The target is a DUF302 domain-containing protein from Pseudomonadota.

Target sequence: MVNGVAKHRSHHPAKETADRLAASVSQHGQTLLARIDHSAAAKKAGLELRPTEVLFFGNPNVGTLLMQQSQEIGLELPLRVLVWEDEQGVAWVAHLDLDWLVSQYGIASAVQPTLDKMSAMLKAVLEEATGEQCL

Starting nanobody, numbered sequentially along the chain: QVQLQESGGGLVQPGGSLRLSCAASGSGVSIGIAGWYRQDPGKGRELVALITASGSTNYAGSVKGRFTISRDNAKNTVYLEMSSLKPEDTAVYYCNALLIISPALSLTFWGQGTQVTVSS

A model of the two together, with the target as the first chain:
């Protein structure tokens, strides 16, 4: 893990990984809020970028508990996962490590039960999206 | 204006059938992943059925075998066909869909809800 970023390989192509991620978050009590396709944006600008997109999702019942301890963590909410294809054609997902994130705002001790639930949810969602069982 | 419009709810006897529709409106908008949720009074919304852009489906255990989600991309519409309805299926049903607003941006919208009542 570098700079609080956790990264995992996907066993599926990038587009399929993103579609599986969208379905998985919806099945785990999260609301999918947005998808931003950076490669489509690059194309509109006359530039090239291999498949790259970010999915935003959250649950106000959870995010609010974090922001009640530090409103500034709202800069990093809702949660998001980046999905991309590297130059070898391999798909990846990346996200901020939740323990690291809450520690940066000094609230880890106050939100540990909430954090445990968020971490379990995120692990399950990423495993379903990537096809990897040991994230 | 971009929006989702639900229709097809109503009163039906146990064992009956209903078809819910959820139509997306807006110039150039298409439906990505979509789902039907339902809400009992005083509770949160629960996922009933989900359909991906490629047509893959998923169902809550309580409705599997009785409900079918489908989509018609030409009409920008998602359907929930409900059969063998039970009193327990009584709820407000909400459509939720990720709408593709532009090639680079998709956003999630909710419909206003449609009441389904299963009662003698």
């Amino acid at each position: 893990m570098v700079n609080g970023v956790a990264k995992h390989r996907s066993h599926h192509p990038a587009k399929e990984t993103a579609d599986r991620l969208a379905a998985s978050v919806s099945q785990h009590g999260q609301t999918l809020l947005a998808r931003i396709d950076h490669s489509a944006a690059a194309k509109k600008a006359g530039l090239e970028l291999r498949p790259t997109e970010v999915l935003f999702f959250g649950n106000p019942n959870v995010g609010t508990l974090l922001m009640q301890q530090s409103q500034e963590i709202g800069l990093e909410l809702p949660l998001r996962v980046l999905v991309w294809e590297d130059e070898q054609g391999v798909a990846w997902v990346a996200h901020l490590d939740l323990d690291w994130l809450v520690s940066q705002y000094g609230i880890a001790s106050a939100v540990q039960p909430t954090l445990d639930k968020m971490s379990a949810m995120l692990k399950a969602v990423l495993e379903e999206a990537t096809g990897e069982q040991c994230l | 204006q971009v929006q989702l419009q639900e229709s097809g709810g109503g009163l039906v006897q146990p064992g009956g059938s209903l078809r819910l529709s959820c139509a997306a409106s807006g110039s150039g908008v298409s439906i990505g992943i979509a789902g039907w949720y339902r809400q009992d009074p005083g509770k949160g919304r629960e996922l009933v059925a989900l359909i991906t852009a490629s047509g893959s489906t998923n169902y809550a255990g309580s409705v599997k075998g009785r409900f079918t989600i489908s989509r018609d991309n030409a009409k920008n519409t998602v359907y929930l066909e409900m059969s063998s309805l039970k009193p327990e299926d009584t709820a407000v049903y909400y459509c939720n869909a990720l709408l593709i607003i532009s090639p680079a941006l998709s956003l999630t919208f909710w419909g206003q809800g449609t009441q389904v009542t299963v009662s003698s």

Every structure and binding outcome described here was predicted by computer, and none was measured.

With the first edit, L50Q in the binder's CDR2, the predicted complex appeared more stable than the starting one. Leucine had rested against the target's helical residues Ala23, Ser26 and Gln27. Glutamine stayed against Ala23 and added hydrogen bonds to its backbone and to Gln27, which suggests that this partly polar surface rewards a polar partner. The edit was kept.

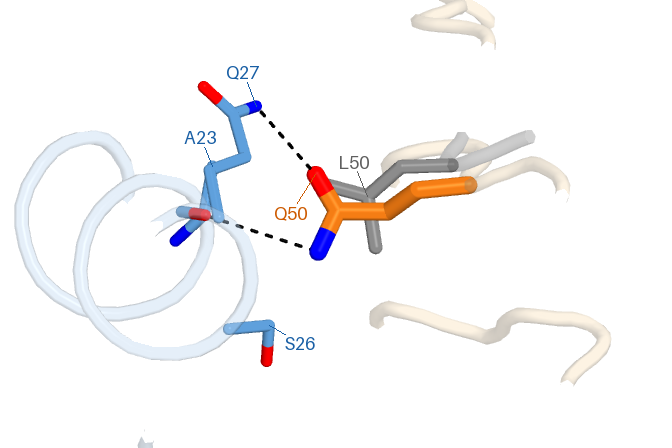
L50Q beside target Ala23, Ser26 and Gln27, with the old side chain gray, the new one orange and target residues blue. These views use one predicted model apiece and draw its polar contacts as dashes; some don't hold up in repeat predictions, and the text doesn't count them.

N58H, also in CDR2, was a predicted gain for binding. Both asparagine and histidine lay against target Gln27, so the contacts offered no clear reason, though the flat ring may have fitted more snugly. His58 joined Gln50 in the running best.

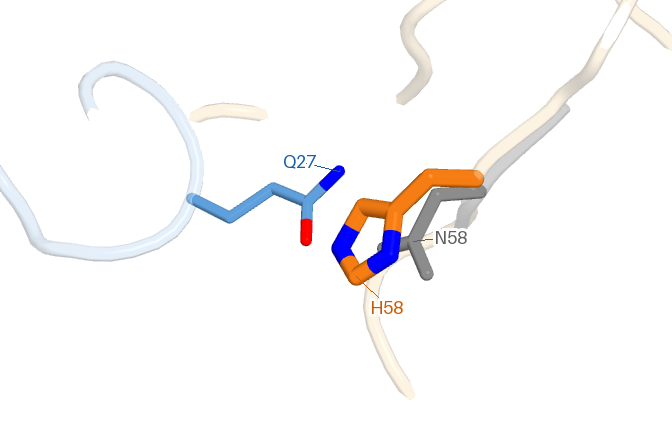
N58H next to target Gln27.

The L105I variant, edited in CDR3, was modelled to associate with the target about as readily as the running best. Leucine had only grazed target Arg35 and Ile36, and isoleucine grazed Arg35. Exchanging similar hydrophobic side chains at the fringe of the interface apparently mattered little, and the binder kept Leu105.

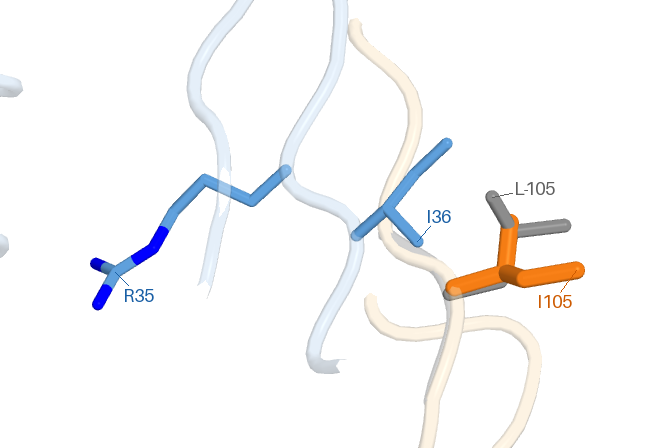
L105I near target Arg35 and Ile36.

When A104Y was introduced into the running best, predicted binding weakened. Like alanine, tyrosine made a backbone hydrogen bond with target Asp37 and sat against Ala40 and Ala41 in a target helix. The unchanged contacts did not explain the loss, although a rigid ring might be awkward there.

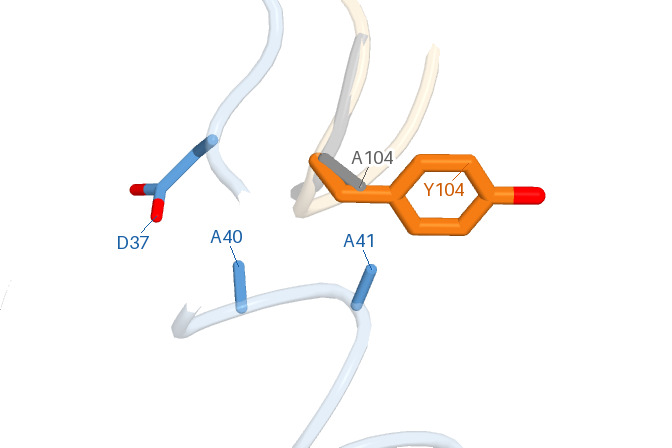
A104Y with target Asp37, Ala40 and Ala41.

After S106D, computed binding deteriorated. Aspartate preserved serine's backbone hydrogen bond with target Arg35 and also leaned against that residue, while binder Thr108 gained a hydrogen bond to the backbone of target Leu33. An acid beside an arginine looks attractive, but no salt bridge appeared, so the charge may have lost contact with water for little return.

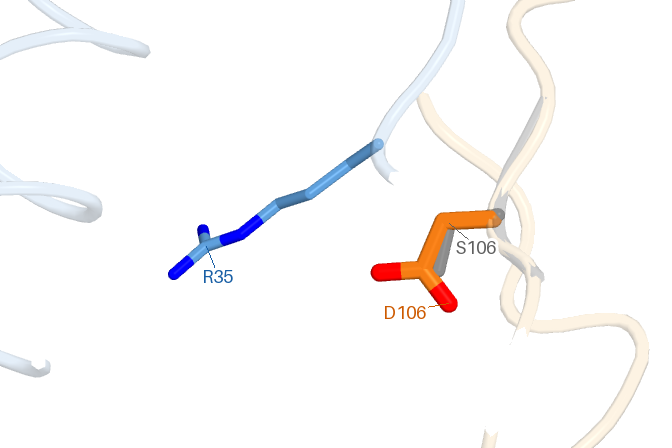
S106D beside target Arg35.

According to the model, P103L likely diminished binding a great deal. Proline and leucine each just brushed target Asp37 and Ala40, and binder Trp110 even picked up contact with target Thr31. The cause may therefore lie within CDR3, where proline's restricted backbone could help hold the loop in shape.

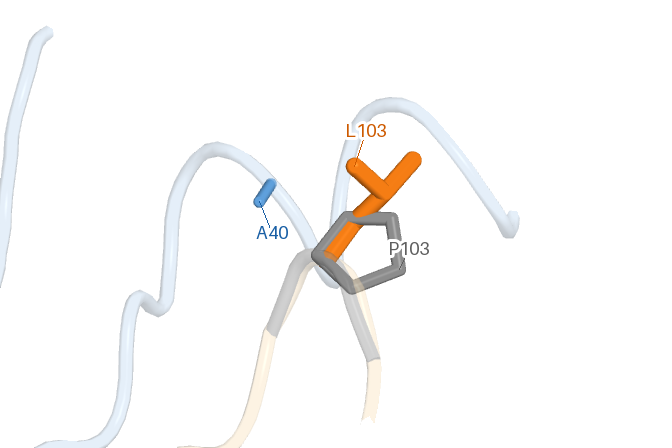
P103L near target Ala40.

Carrying L105Q, the modelled complex appeared less stable than the running best. Glutamine settled against target Ile36, which leucine had hardly reached. Closer contact need not be better contact: a polar amide is probably a poor match for a hydrophobic side chain.

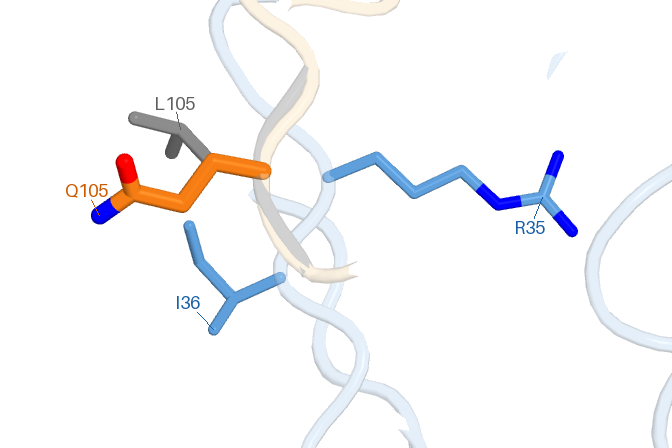
L105Q with target Arg35 and Ile36.

T108Y was a large loss for predicted binding. Threonine had touched target Leu33, paired with its backbone and hydrogen-bonded to the backbone of Leu32. Tyrosine kept the pairing and lay against both leucines, but gave up the bond to Leu32. Its bulk may also have been hard to accommodate where the two backbones ran close together.

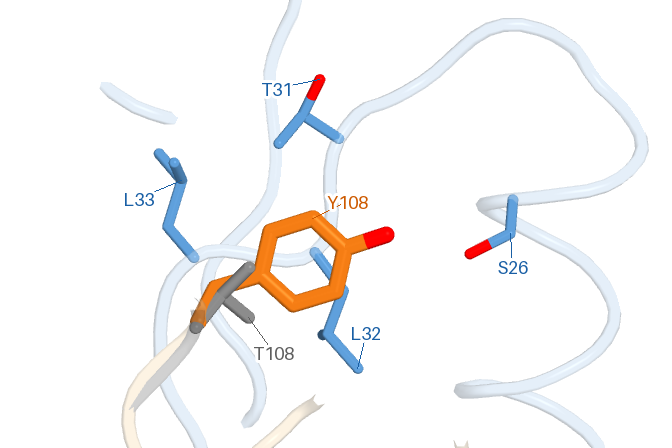
T108Y among target Ser26, Thr31, Leu32 and Leu33.

A variant combining T52D, S106D and L107I was predicted to associate far less readily than the running best. Binder position 52 lost its faint contact with target Ala23, Asp106 again leaned on target Arg35, and Ile107 skimmed target Leu33 and Ala34 as leucine had. S106D had already been unfavorable alone, but the other edits' shares could not be separated.

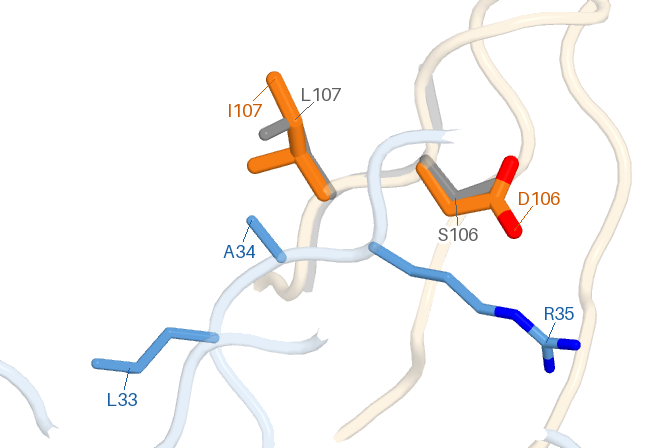
S106D and L107I along target Leu33, Ala34 and Arg35.

When T108D was introduced, modelled binding was weakened. Aspartate touched target Leu32 and Leu33 and held the backbone pairing with Leu33, but lacked threonine's hydrogen bond to Leu32. A negative charge plausibly sat poorly beside leucines and backbone carbonyls.

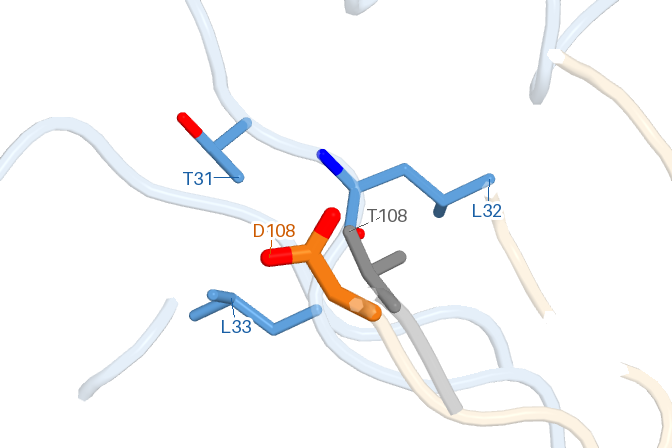
T108D beside target Thr31, Leu32 and Leu33.

Predicted binding after L105H deteriorated sharply. Leucine had made only glancing contact with target Arg35 and Ile36, yet with histidine the binder could not be placed reliably, leaving no new contacts to interpret. Together with the isoleucine and glutamine rounds, this hinted at a preference for an aliphatic side chain, perhaps to support the loop itself.

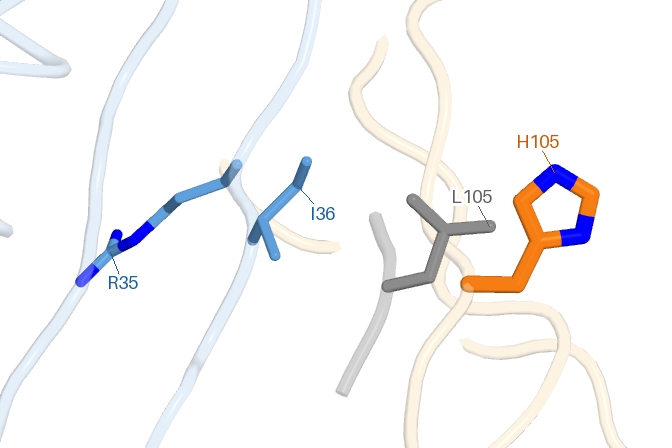
The L105H variant laid onto the earlier design's pose, with target Arg35 and Ile36.

From what the model showed, L98Q likely cut binding severely. Binder Leu98 had nestled against target Leu32 and Arg35, whereas glutamine scarcely reached either. Closer contact between binder Leu107 and target Ala34 did not compensate. The same substitution had helped at position 50, but this site seemed to need hydrophobic packing.

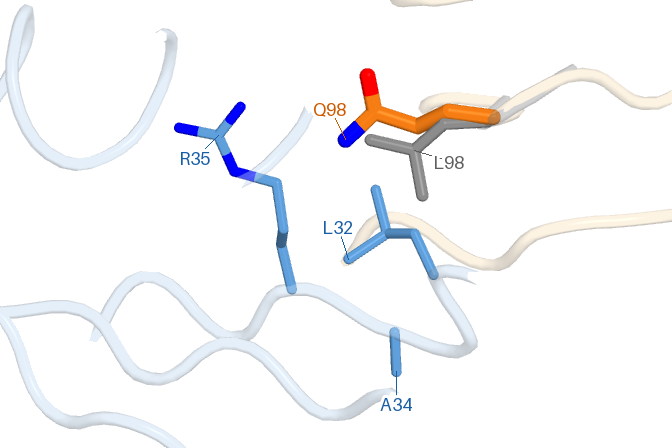
L98Q facing target Leu32, Ala34 and Arg35.

Carrying H58K, the computed complex appeared far less stable than the running best. Lysine retained histidine's contact with target Gln27 and added a hydrogen bond to it, while binder Leu107 drew against target Ala34. These contacts did not account for the result, though restraining a long, charged side chain may have been costly.

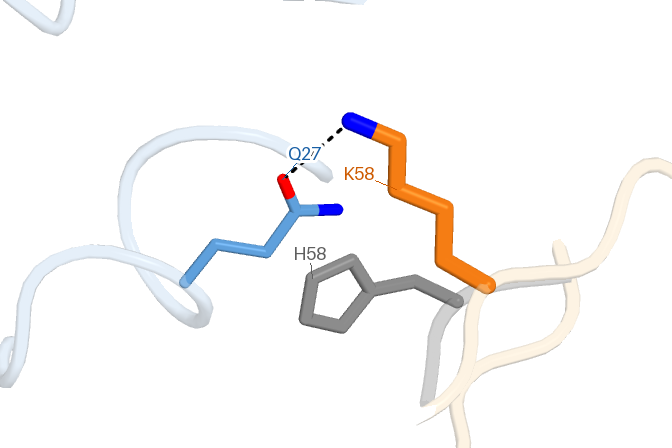
H58K next to target Gln27.

S106V was a heavy predicted loss for binding. Serine had paired through its backbone with target Arg35, but the valine variant yielded no trustworthy bound arrangement. Valine usually suits strands, so its branched shape may have been a local problem, but there were no contacts to confirm that.

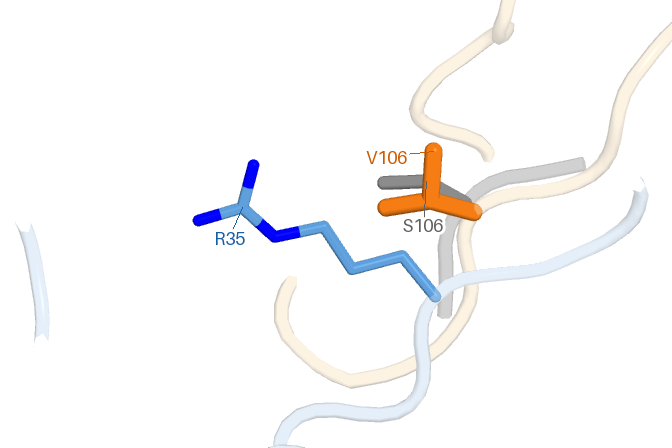
S106V beside target Arg35.

With I33L, H58G and L107Y together, the binder was expected to associate much less readily than the running best. In CDR1, leucine kept isoleucine's contacts with target Ala22 and Ala23, and in CDR3, Tyr107 pressed more closely on target Ala34. However, binder Gly58 had no lasting contact with the target, and binder Gln50 lost its hydrogen bond to target Gln27. A looser hold on Gln27 was a plausible cause, though no edit was isolated.

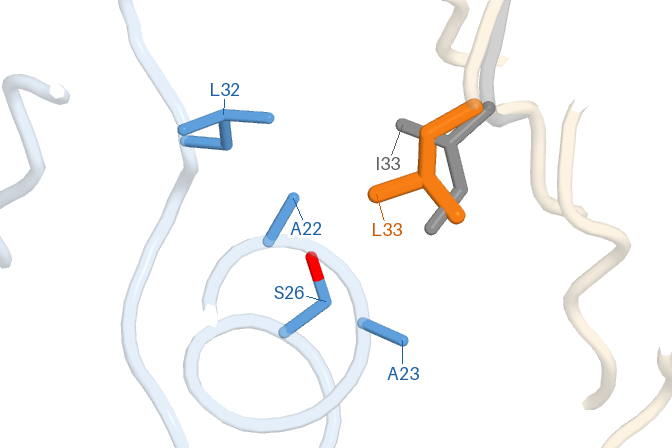
I33L with target Ala22, Ala23, Ser26 and Leu32.

When A104M, S106Q and T108G were introduced into the running best, which still carried only L50Q and N58H, predicted binding improved. Binder Met104 reached beyond target Ala40 and Ala41 to Lys44, and binder Gln106 lay along target Arg35. Gly108 gave up threonine's bond to target Leu32 and its packing against Leu33, but all three positions kept their backbone pairing.

Elsewhere, binder Gln50 gained a hydrogen bond to target Ser26, and binder Trp110 met target Thr31. Flexible, uncharged side chains may have added contact while glycine let the loop settle, but the credit belonged to the set. All three edits were carried forward.

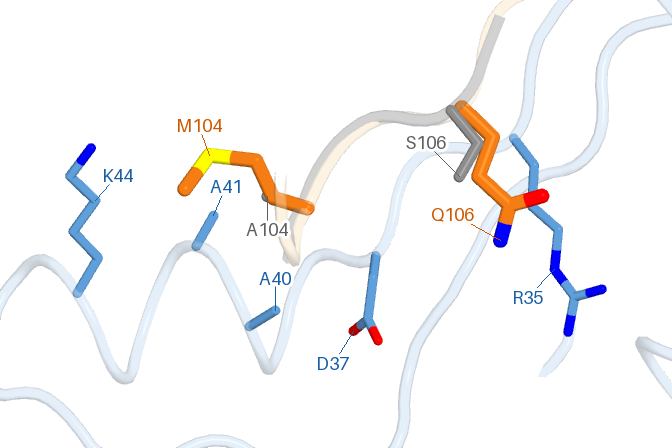
A104M and S106Q with target Arg35, Asp37, Ala40, Ala41 and Lys44.

After Q50V, M104R and Q106Y, computed binding deteriorated drastically, and no dependable pose emerged. Valine could not supply the side-chain hydrogen bonds that binder Gln50 had made to the target helix. Arginine might have been repelled by target Lys44, and tyrosine might have crowded target Arg35, but these remained guesses. The edits were dropped.

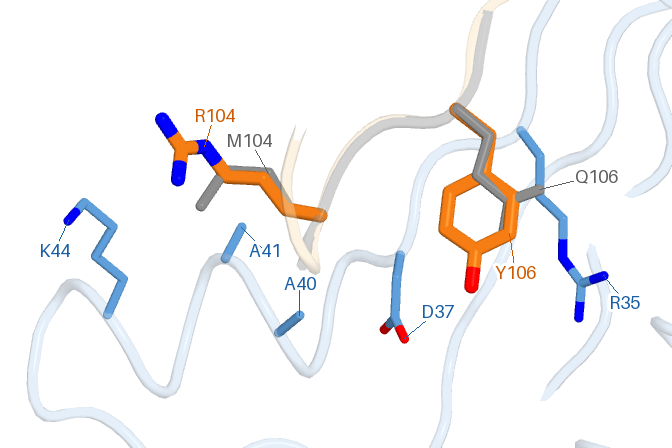
M104R and Q106Y with target Arg35, Asp37, Ala40, Ala41 and Lys44.

The best design overall carried L50Q, N58H, A104M, S106Q and T108G. It had a confidently modelled interface and was predicted to bind far better than the starting nanobody.

Final sequence: QVQLQESGGGLVQPGGSLRLSCAASGSGVSIGIAGWYRQDPGKGRELVAQITASGSTHYAGSVKGRFTISRDNAKNTVYLEMSSLKPEDTAVYYCNALLIISPMLQLGFWGQGTQVTVSS

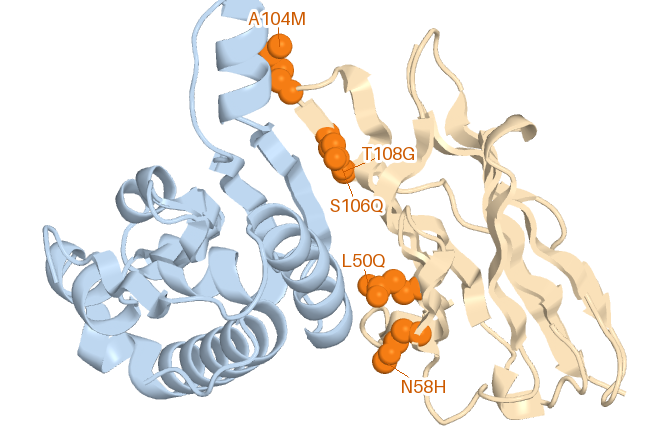
The whole final complex, with the target pale blue, the binder pale orange and side chains that differ from the start as orange spheres.

For this target, the predictions favored a CDR3 running alongside a target strand, with the backbones of binder positions 104, 106 and 108 hydrogen-bonded to target Asp37, Arg35 and Leu33. Methionine, glutamine and glycine were the best combination tried there. Around them, the binder did best with hydrophobic Leu98 against target Leu32 and Arg35, proline at 103, and leucine or isoleucine at 105.

At the target helix spanning Ala22 to Gln27, the predictions favored a neutral hydrogen-bonding glutamine at binder position 50 and histidine at 58, with binder Ile33 and Leu47 supplying nonpolar contact.

The changes to avoid were tyrosine at 104 or 108, aspartate at 106 or 108, valine at 106, lysine at 58, and polar replacements at 98 or 105. Even lightly touching loop positions deserved care, since single edits at 103 and 105 caused large predicted losses.